Q: The target is the protein AlbB from Streptomyces.

Target sequence: MNPGETVLPPQLREEIALLAVYLLSSGRGLLEEPADYGIYRCTDGARRALQLLDEHGGSTARLTAVRERLDEVMFAPMGEDRDMGAILDDLCRQMADALPEIETP

Starting minibinder: SYRVVFEPKWENPKLVEYYEVYIELLKAGDVSNVDEYLEKYGSELSEEEKNIFQRMVYTGNARTLRAVPD

Predicted structure:
Amino acid sequence: MNPGETVLPPQLREEIALLAVYLLSSGRGLLEEPADYGIYRCTDGARRALQLLDEHGGSTARLTAVRERLDEVMFAPMGEDRDMGAILDDLCRQMADALPEIETP
Amino acid sequence: SYRVVFEPKWENPKLVEYYEVYIELLKAGDVSNVDEYLEKYGSELSEEEKNIFQRMVYTGNARTLRAVPD
Repeated sequence: MNPGETVLPPQLREEIALLAVYLLSSGRGLLEEPADYGIYRCTDGARRALQLLDEHGGSTARLTAVRERLDEVMFAPMGEDRDMGAILDDLCRQMADALPEIETP
Repeated sequence: SYRVVFEPKWENPKLVEYYEVYIELLKAGDVSNVDEYLEKYGSELSEEEKNIFQRMVYTGNARTLRAVPD
């Protein structure tokens, strides 16, 4: 291992691999499913990625707030008439506000 | 050698059976989406079961990839 390289905890490695499985199986399945379900697959994938940060000490207050909002979006009743475009616009803005906290030394 | 298959992710055998039928009907063009499927074929499911089924289908959490031996 090179100097400065960190070995990931085994549980985190497994959870990242399972997230990749989720995204791949979603993509393969969407070839045969209504294409707009992809909106929910991307949204839930983002939620799961931020959940990994929360669970493994890599998050920030703003990223956790985004994850909590994604929980609300994903656990509301499906099939309701929601403006997912407006919801995702707002979540993307919140992410843009949150990302400098990760990129700052 | 190995091949990759999709498997139902659920532990509830009732919902697994509904999902397998849903996919067959979707591929055959009998239904276009999960909401139509549940309207036509979901009368035996409770509202809670329908909500669980819808979420798992919309989010793609009804099945996962697995490597199996040939």

Every structure and outcome here is a computed prediction, with no binding measurement behind it.

The first candidate changes the binder by Arg55→Asn, Val57→Ala and Tyr58→Phe, all in helix 3. How does it fare?

A: Predicted binding is about the same, so the start remains the working design. Arg55 hydrogen-bonds to the target backbone at Met74, Phe75 and Ala76, whereas Asn55 only grazes that region. Phe58 still rests against target Tyr37, Tyr40 and Met78, and positions 57 and 58 keep their backbone hydrogen bonds to target Arg41. Gains elsewhere, including a salt bridge from binder Glu7 to target Arg48, may offset the losses.

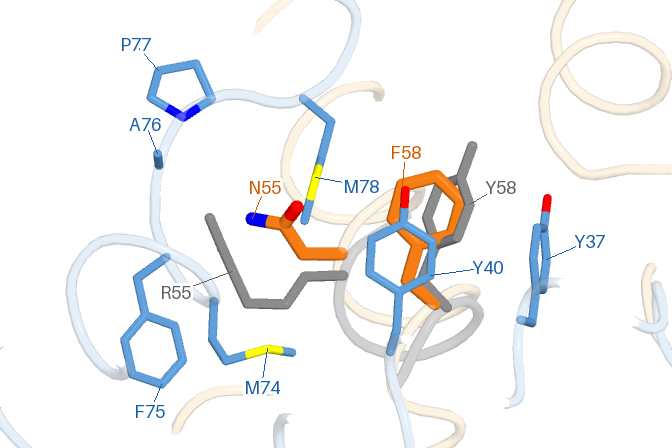
Tyr58→Phe and Arg55→Asn, with old side chains gray, new ones orange, and target residues including Tyr37, Tyr40, Phe75 and Met78 blue. Each close-up shows one of several predicted models, with close polar atoms joined by dashes; some don't hold up in repeat predictions, and the text doesn't count them.

Q: What about Gln54→Phe, in the same helix?

A: It is predicted to weaken binding and is dropped. Gln54 only brushes target Met78, and with phenylalanine the binder cannot be placed reliably. A bulky nonpolar ring may suit this spot less than a polar amide.

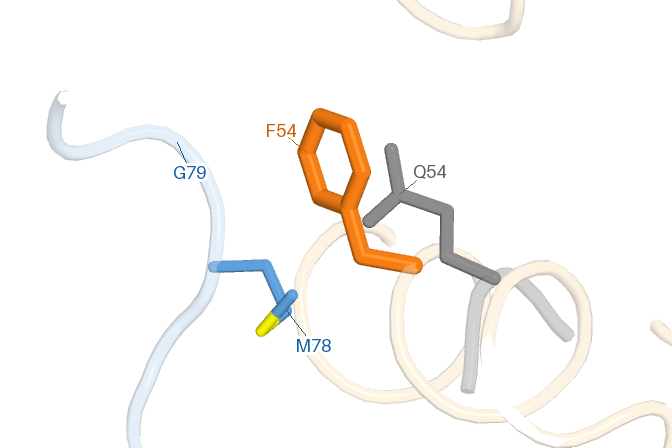
Gln54→Phe beside target Met78 and Gly79.

Q: And Lys27→Asp and Ala28→Glu in helix 1, with Leu65→Ala in strand 2?

A: The candidate is roughly level by the score and is not adopted. Asp27 loses lysine's salt bridge to target Glu32, while position 28 has no stable contact either way. Ala65 gives up leucine's packing against target Ser25 and just reaches target Val21. Binder Gln54 now lies against target Met78, which may compensate.

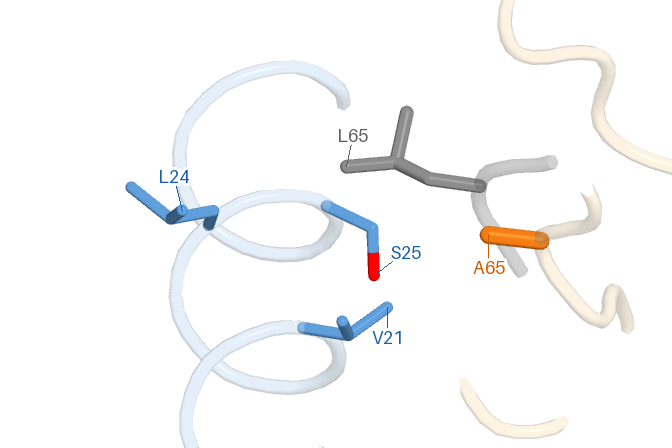
Leu65→Ala with target Val21, Leu24 and Ser25.

Q: What comes of changing the binder by Tyr22→Lys, Tyr58→Phe and Leu65→Tyr?

A: This is expected to be a weaker binder, so it is set aside. Binder Tyr22, in helix 1, lightly touches target Pro34 and Tyr37, but the new contacts are too uncertain to describe. Phe58 also appears in a neutral candidate, which casts suspicion on the other two changes without isolating either.

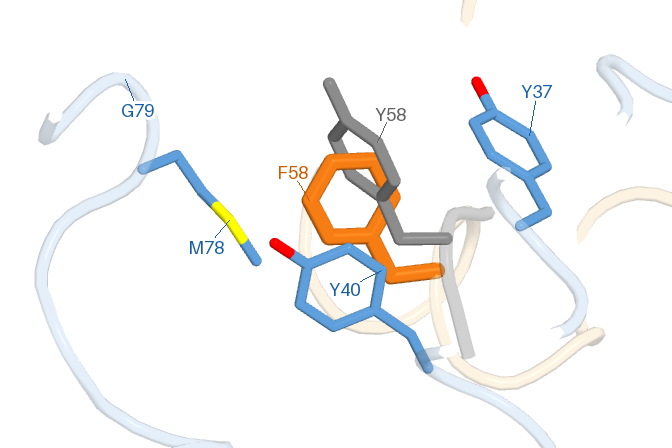
Tyr58→Phe among target Tyr37, Tyr40 and Met78.

Q: How does Leu26→Asn do alone?

A: It is computed to be unfavorable, and leucine stays. From helix 1, Leu26 leans on target Glu33, while the asparagine candidate has no dependable placement. A shorter, polar side chain probably replaces that nonpolar packing poorly.

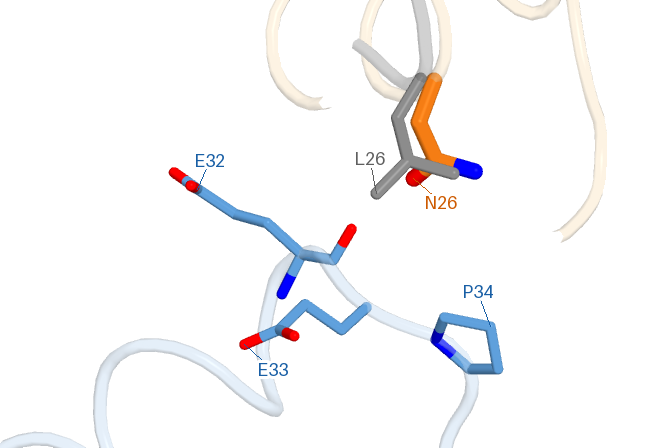
Leu26→Asn, laid onto the earlier design's pose, near target Glu32, Glu33 and Pro34.

Q: What if Arg55→Glu, Gly60→Tyr and Thr64→Trp come together?

A: The modelled interface deteriorates, and none is kept. Before the changes, loop residue Gly60 skims target Tyr22 and Arg41, and Thr64 in strand 2 skims target Val21. Afterward, no clear arrangement emerges. Glutamate's side chain cannot donate Arg55's hydrogen bonds, and the two large rings may crowd the interface, but these effects cannot be separated.

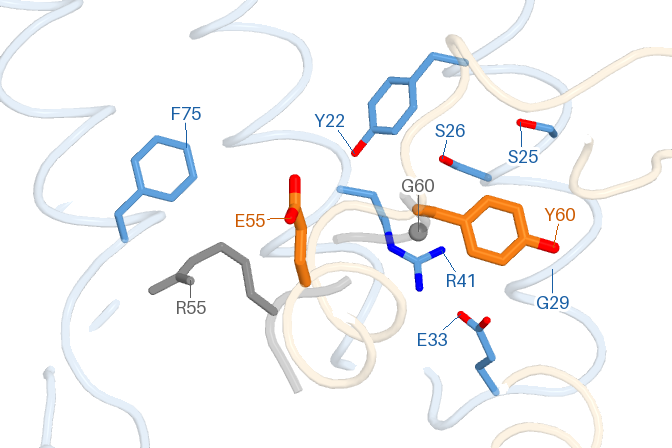
Arg55→Glu and Gly60→Tyr with target residues including Tyr22, Arg41 and Phe75.

Q: How about Phe6→Leu, Tyr19→His and Met56→Asp?

A: Together they are predicted to strengthen binding, and this becomes the working design. In strand 1, Leu6 loses phenylalanine's packing against target Ser25 and Arg28. Positions 19 and 56, in helices 1 and 3, have no stable target contact before or after.

Elsewhere, binder Arg63 gains a salt bridge to target Glu32, Lys27 packs against that same glutamate, and Gln54 settles against target Met78. Hydrogen bonds from binder Thr59 to target Arg41 and from binder Asn61 to target Asp44 disappear. The benefit seems indirect, and no single change can be credited.

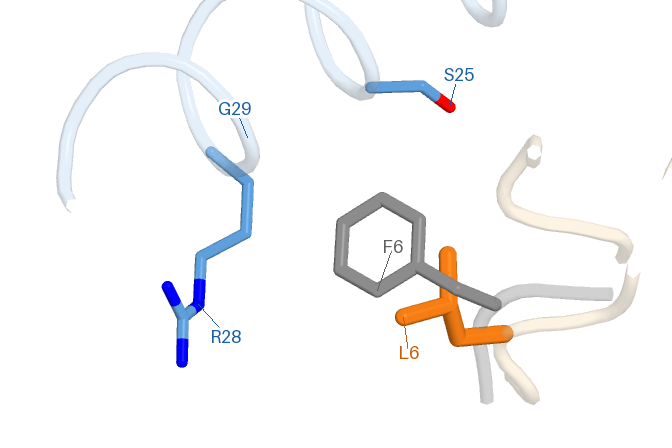
Phe6→Leu facing target Ser25, Arg28 and Gly29.

Q: On that background, what does Leu26→Arg do?

A: It is inferior by the score and is discarded. Arginine packs against target Glu33 and Pro34, which leucine now only grazes. However, target Glu32 loses both its packing with binder Lys27 and its salt bridge with binder Arg63. An extra positive charge looks suited to this acidic patch, but may disturb the basic residues already there.

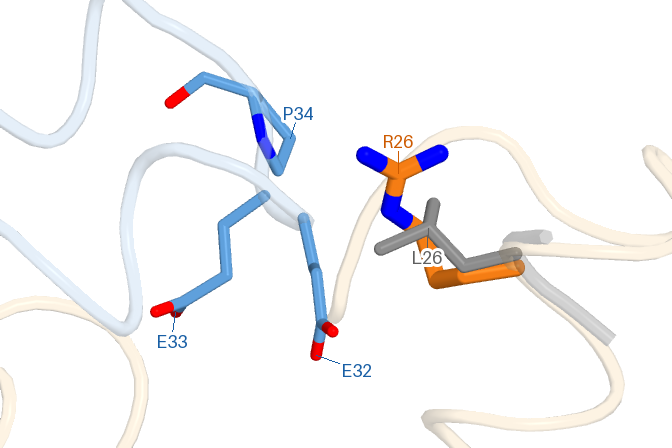
Leu26→Arg alongside target Glu32, Glu33 and Pro34.

Q: And Asn33→Ala, in the binder's loop before helix 2?

A: It is predicted to weaken binding greatly, so asparagine stays. Asn33 makes only glancing contact with target Pro34 and Tyr37, and the alanine candidate cannot be positioned with confidence. Those contacts don't explain so large an effect, though asparagine may help shape the loop.

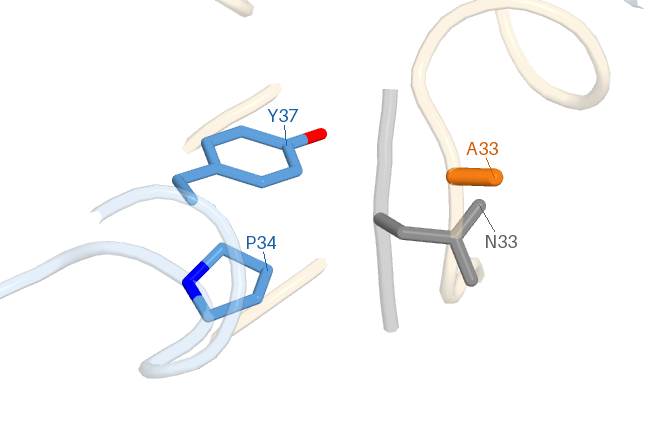
Asn33→Ala near target Pro34 and Tyr37.

Q: What happens with Lys9→Tyr, Arg55→Met and Arg63→Lys?

A: The result is expected to be a much weaker binder and is rejected. Its placement is uncertain, leaving only the old contacts as clues. Replacing loop residue Lys9 removes a like charge near target Arg48, but Met55 cannot make arginine's side-chain hydrogen bonds to the target backbone. Lys63, though still positive, might not preserve the salt bridge to target Glu32.

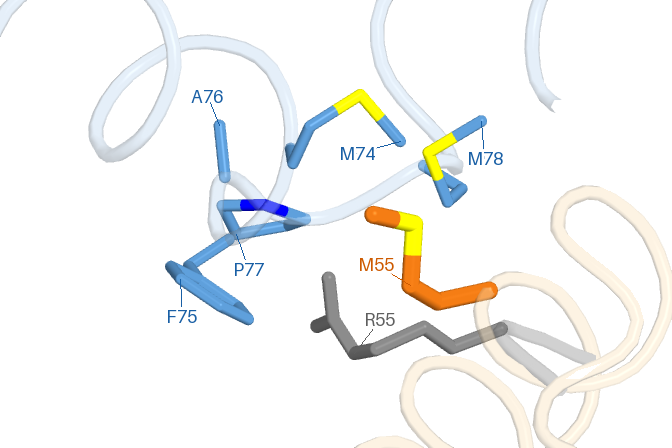
Arg55→Met with the target stretch from Met74 to Met78.

Q: What is the effect of Tyr58→Trp?

A: The modelled interface deteriorates, so tyrosine is retained. Tryptophan keeps the packing against target Tyr37, Tyr40 and Met78 and the backbone hydrogen bond to target Arg41. Yet binder Thr64 loses a hydrogen bond to target Ser25, suggesting that the larger ring shifts how the binder sits.

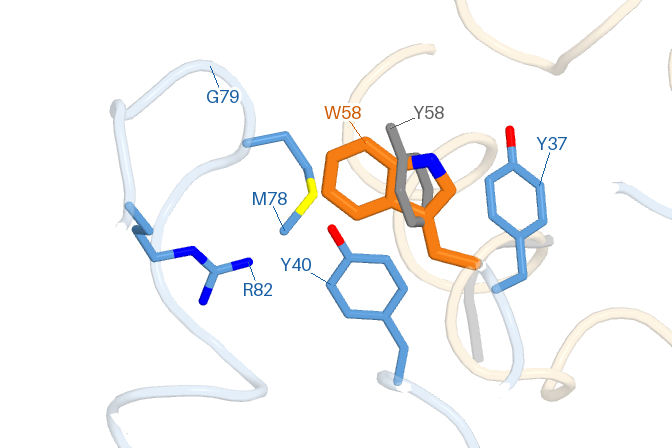
Tyr58→Trp among target Tyr37, Tyr40, Met78 and Arg82.

Q: How do Lys27→Ala, Asp35→Pro and Asn61→Tyr fare as a group?

A: They are computed to be highly unfavorable and are left behind. In the working design, Lys27 forms a salt bridge with target Glu32, and loop residue Asn61 hydrogen-bonds to target Arg48. Asp35 has no stable target contact, but proline could distort helix 2. With no trustworthy picture of the new complex, any of the three could be responsible.

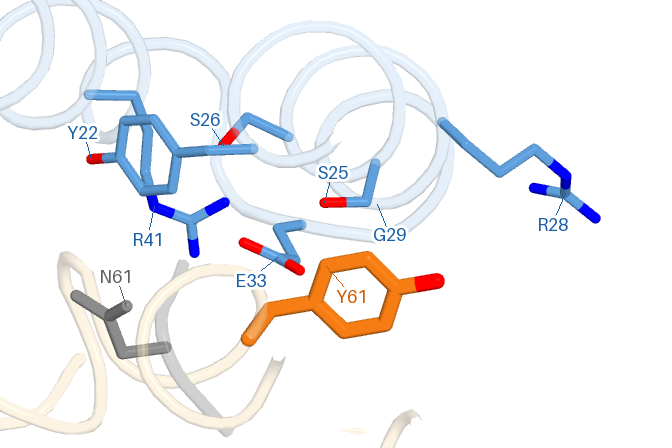
Asn61→Tyr with target residues including Tyr22, Ser25, Arg28 and Arg41.

Q: What about Leu6→Phe, a return to the starting residue?

A: This candidate is superior by the score and becomes the working design. Leu6 has no lasting contact, whereas the phenylalanine ring lies against target Arg28 and Gly29. A broad ring plausibly covers the arginine's chain and the backbone exposed at glycine better. The earlier gain therefore appears to come from His19, Asp56 or both, which carry forward.

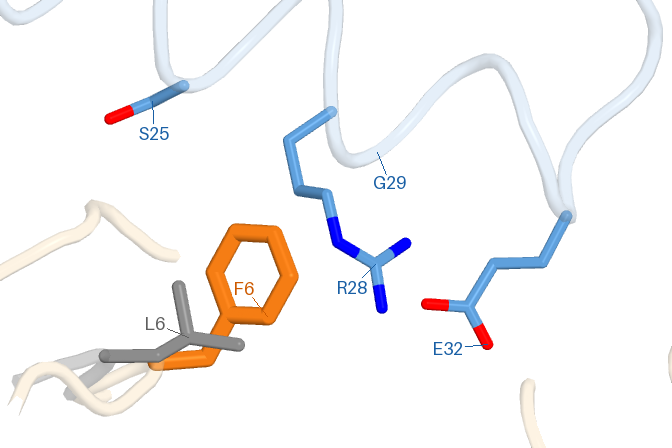
Leu6→Phe facing target Ser25, Arg28, Gly29 and Glu32.

Q: And Arg55→Phe by itself?

A: It is predicted to weaken binding sharply and is not kept. Arg55 both packs against target Phe75 and Met78 and hydrogen-bonds to the backbone of target Met74 and Phe75. The new contacts are unresolved, but a rigid nonpolar ring seems a poor partner for exposed backbone oxygens.

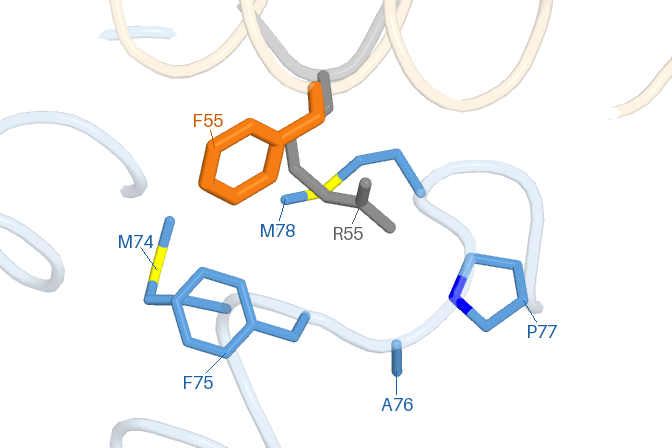
Arg55→Phe beside target Met74, Phe75, Ala76 and Met78.

Q: What do Phe6→Val, Asn33→Leu and Gln54→Arg do together?

A: They give a candidate far inferior by the score, and the working design stands. No reliable bound arrangement is found. Valine is probably too short to cover target Arg28 and Gly29, Leu33 removes the loop's asparagine, and Arg54 puts a charge where glutamine meets target Met78. Each change's share is unknown.

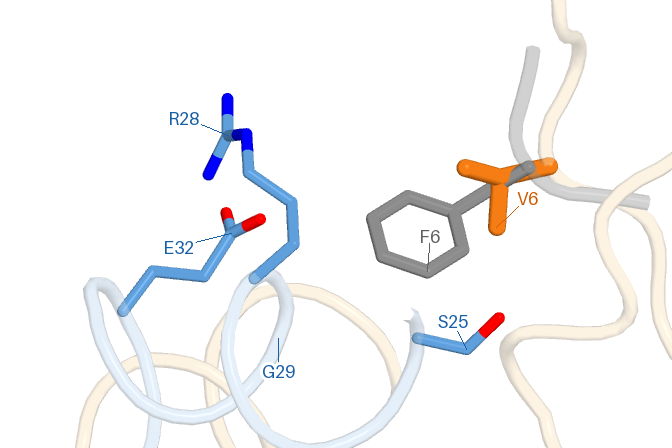
Phe6→Val, laid onto the earlier design's pose, near target Ser25, Arg28 and Gly29.

Q: How does Gln54→Leu compare?

A: The modelled interface deteriorates markedly, so glutamine remains. Leucine still contacts target Met78, and binder Thr59 regains its backbone hydrogen bond to target Arg41. However, binder Phe6 loses its packing against target Gly29, and binder Arg63 loses a salt bridge to target Glu33. As with phenylalanine here, losing the polar amide may matter, though the local contacts don't show why.

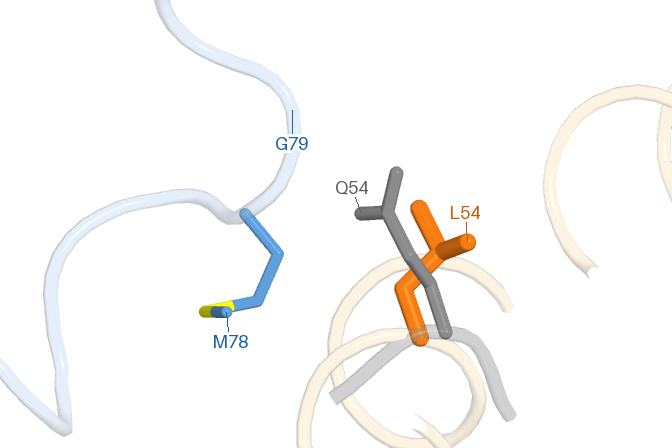
Gln54→Leu next to target Met78 and Gly79.

Q: What does Arg55→Glu do without accompanying changes?

A: It is computed to be strongly unfavorable, and arginine stays. The candidate's position on the target is uncertain. Where arginine donates hydrogen bonds to target Met74 and Phe75, glutamate would present a negative charge to backbone oxygens, a likely mismatch.

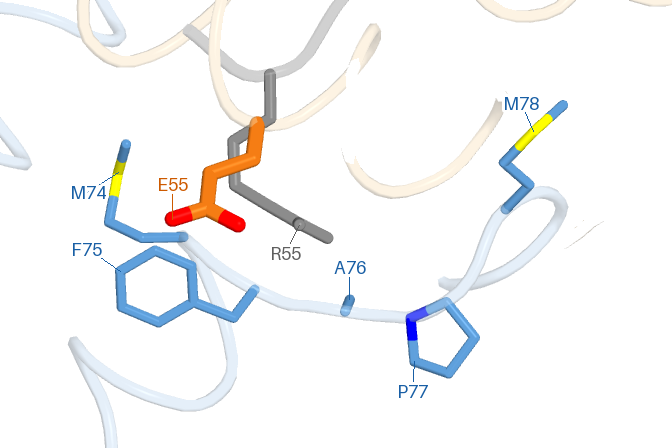
Arg55→Glu with target Met74 through Met78.

Q: And Leu65→Ala on its own?

A: It is expected to give a stronger binder and enters the working design. Like leucine in this background, alanine makes a backbone hydrogen bond to target Ser25 and packs against target Ser25 and Arg28. The unchanged contacts don't explain the gain, though a small side chain may let the strand fit more comfortably. Its earlier neutral showing comes in a different background and alongside Lys27→Asp and Ala28→Glu, which could mask a benefit.

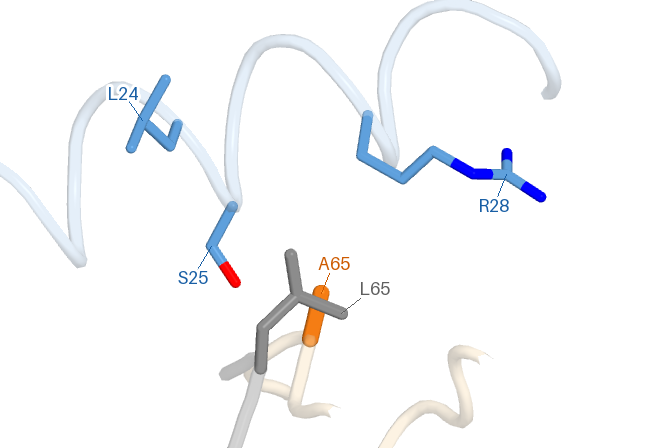
Leu65→Ala against target Leu24, Ser25 and Arg28.

Q: Which design is best overall?

A: The one carrying Tyr19→His, Met56→Asp and Leu65→Ala. It is expected to be a much stronger binder than the start, and its interface is modelled with confidence.

Final sequence: SYRVVFEPKWENPKLVEYHEVYIELLKAGDVSNVDEYLEKYGSELSEEEKNIFQRDVYTGNARTARAVPD

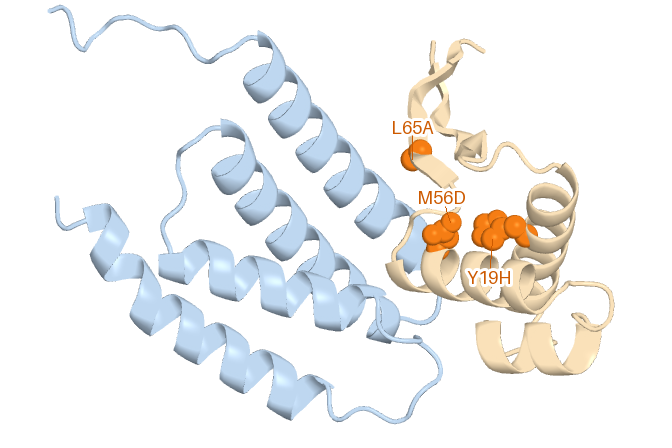
The whole final complex, with the target pale blue, the binder pale orange and side chains that differ from the start as orange spheres.

Q: So what does this target want from a binder?

A: On binder helix 3, the predictions favor Arg55 donating hydrogen bonds to the backbone of target Met74 and Phe75, Gln54 against target Met78, and Tyr58 against target Tyr37, Tyr40 and Met78. Asn55 and Phe58 are tolerated in one combination, without gain. Backbone hydrogen bonds tie binder positions 57 to 59 to target Arg41 and Tyr22.

Around the target's acidic Glu32 and Glu33, they favor positive Lys27 and Arg63, with nonpolar Leu26 alongside. Along the target helix bearing Ser25, Arg28 and Gly29, they favor aromatic Phe6 and small Ala65, with Thr64 supplying a hydrogen bond. Binder Val34 meets target Tyr37, and binder Asn61 hydrogen-bonds to target Arg48. The binder's Asn33 and its His19 and Asp56 pair are also preferred, despite little or no direct contact.

The predictions argue against glutamate or phenylalanine at binder position 55, leucine or phenylalanine at 54, tryptophan at 58, asparagine or arginine at 26, leucine at 6 and alanine at 33.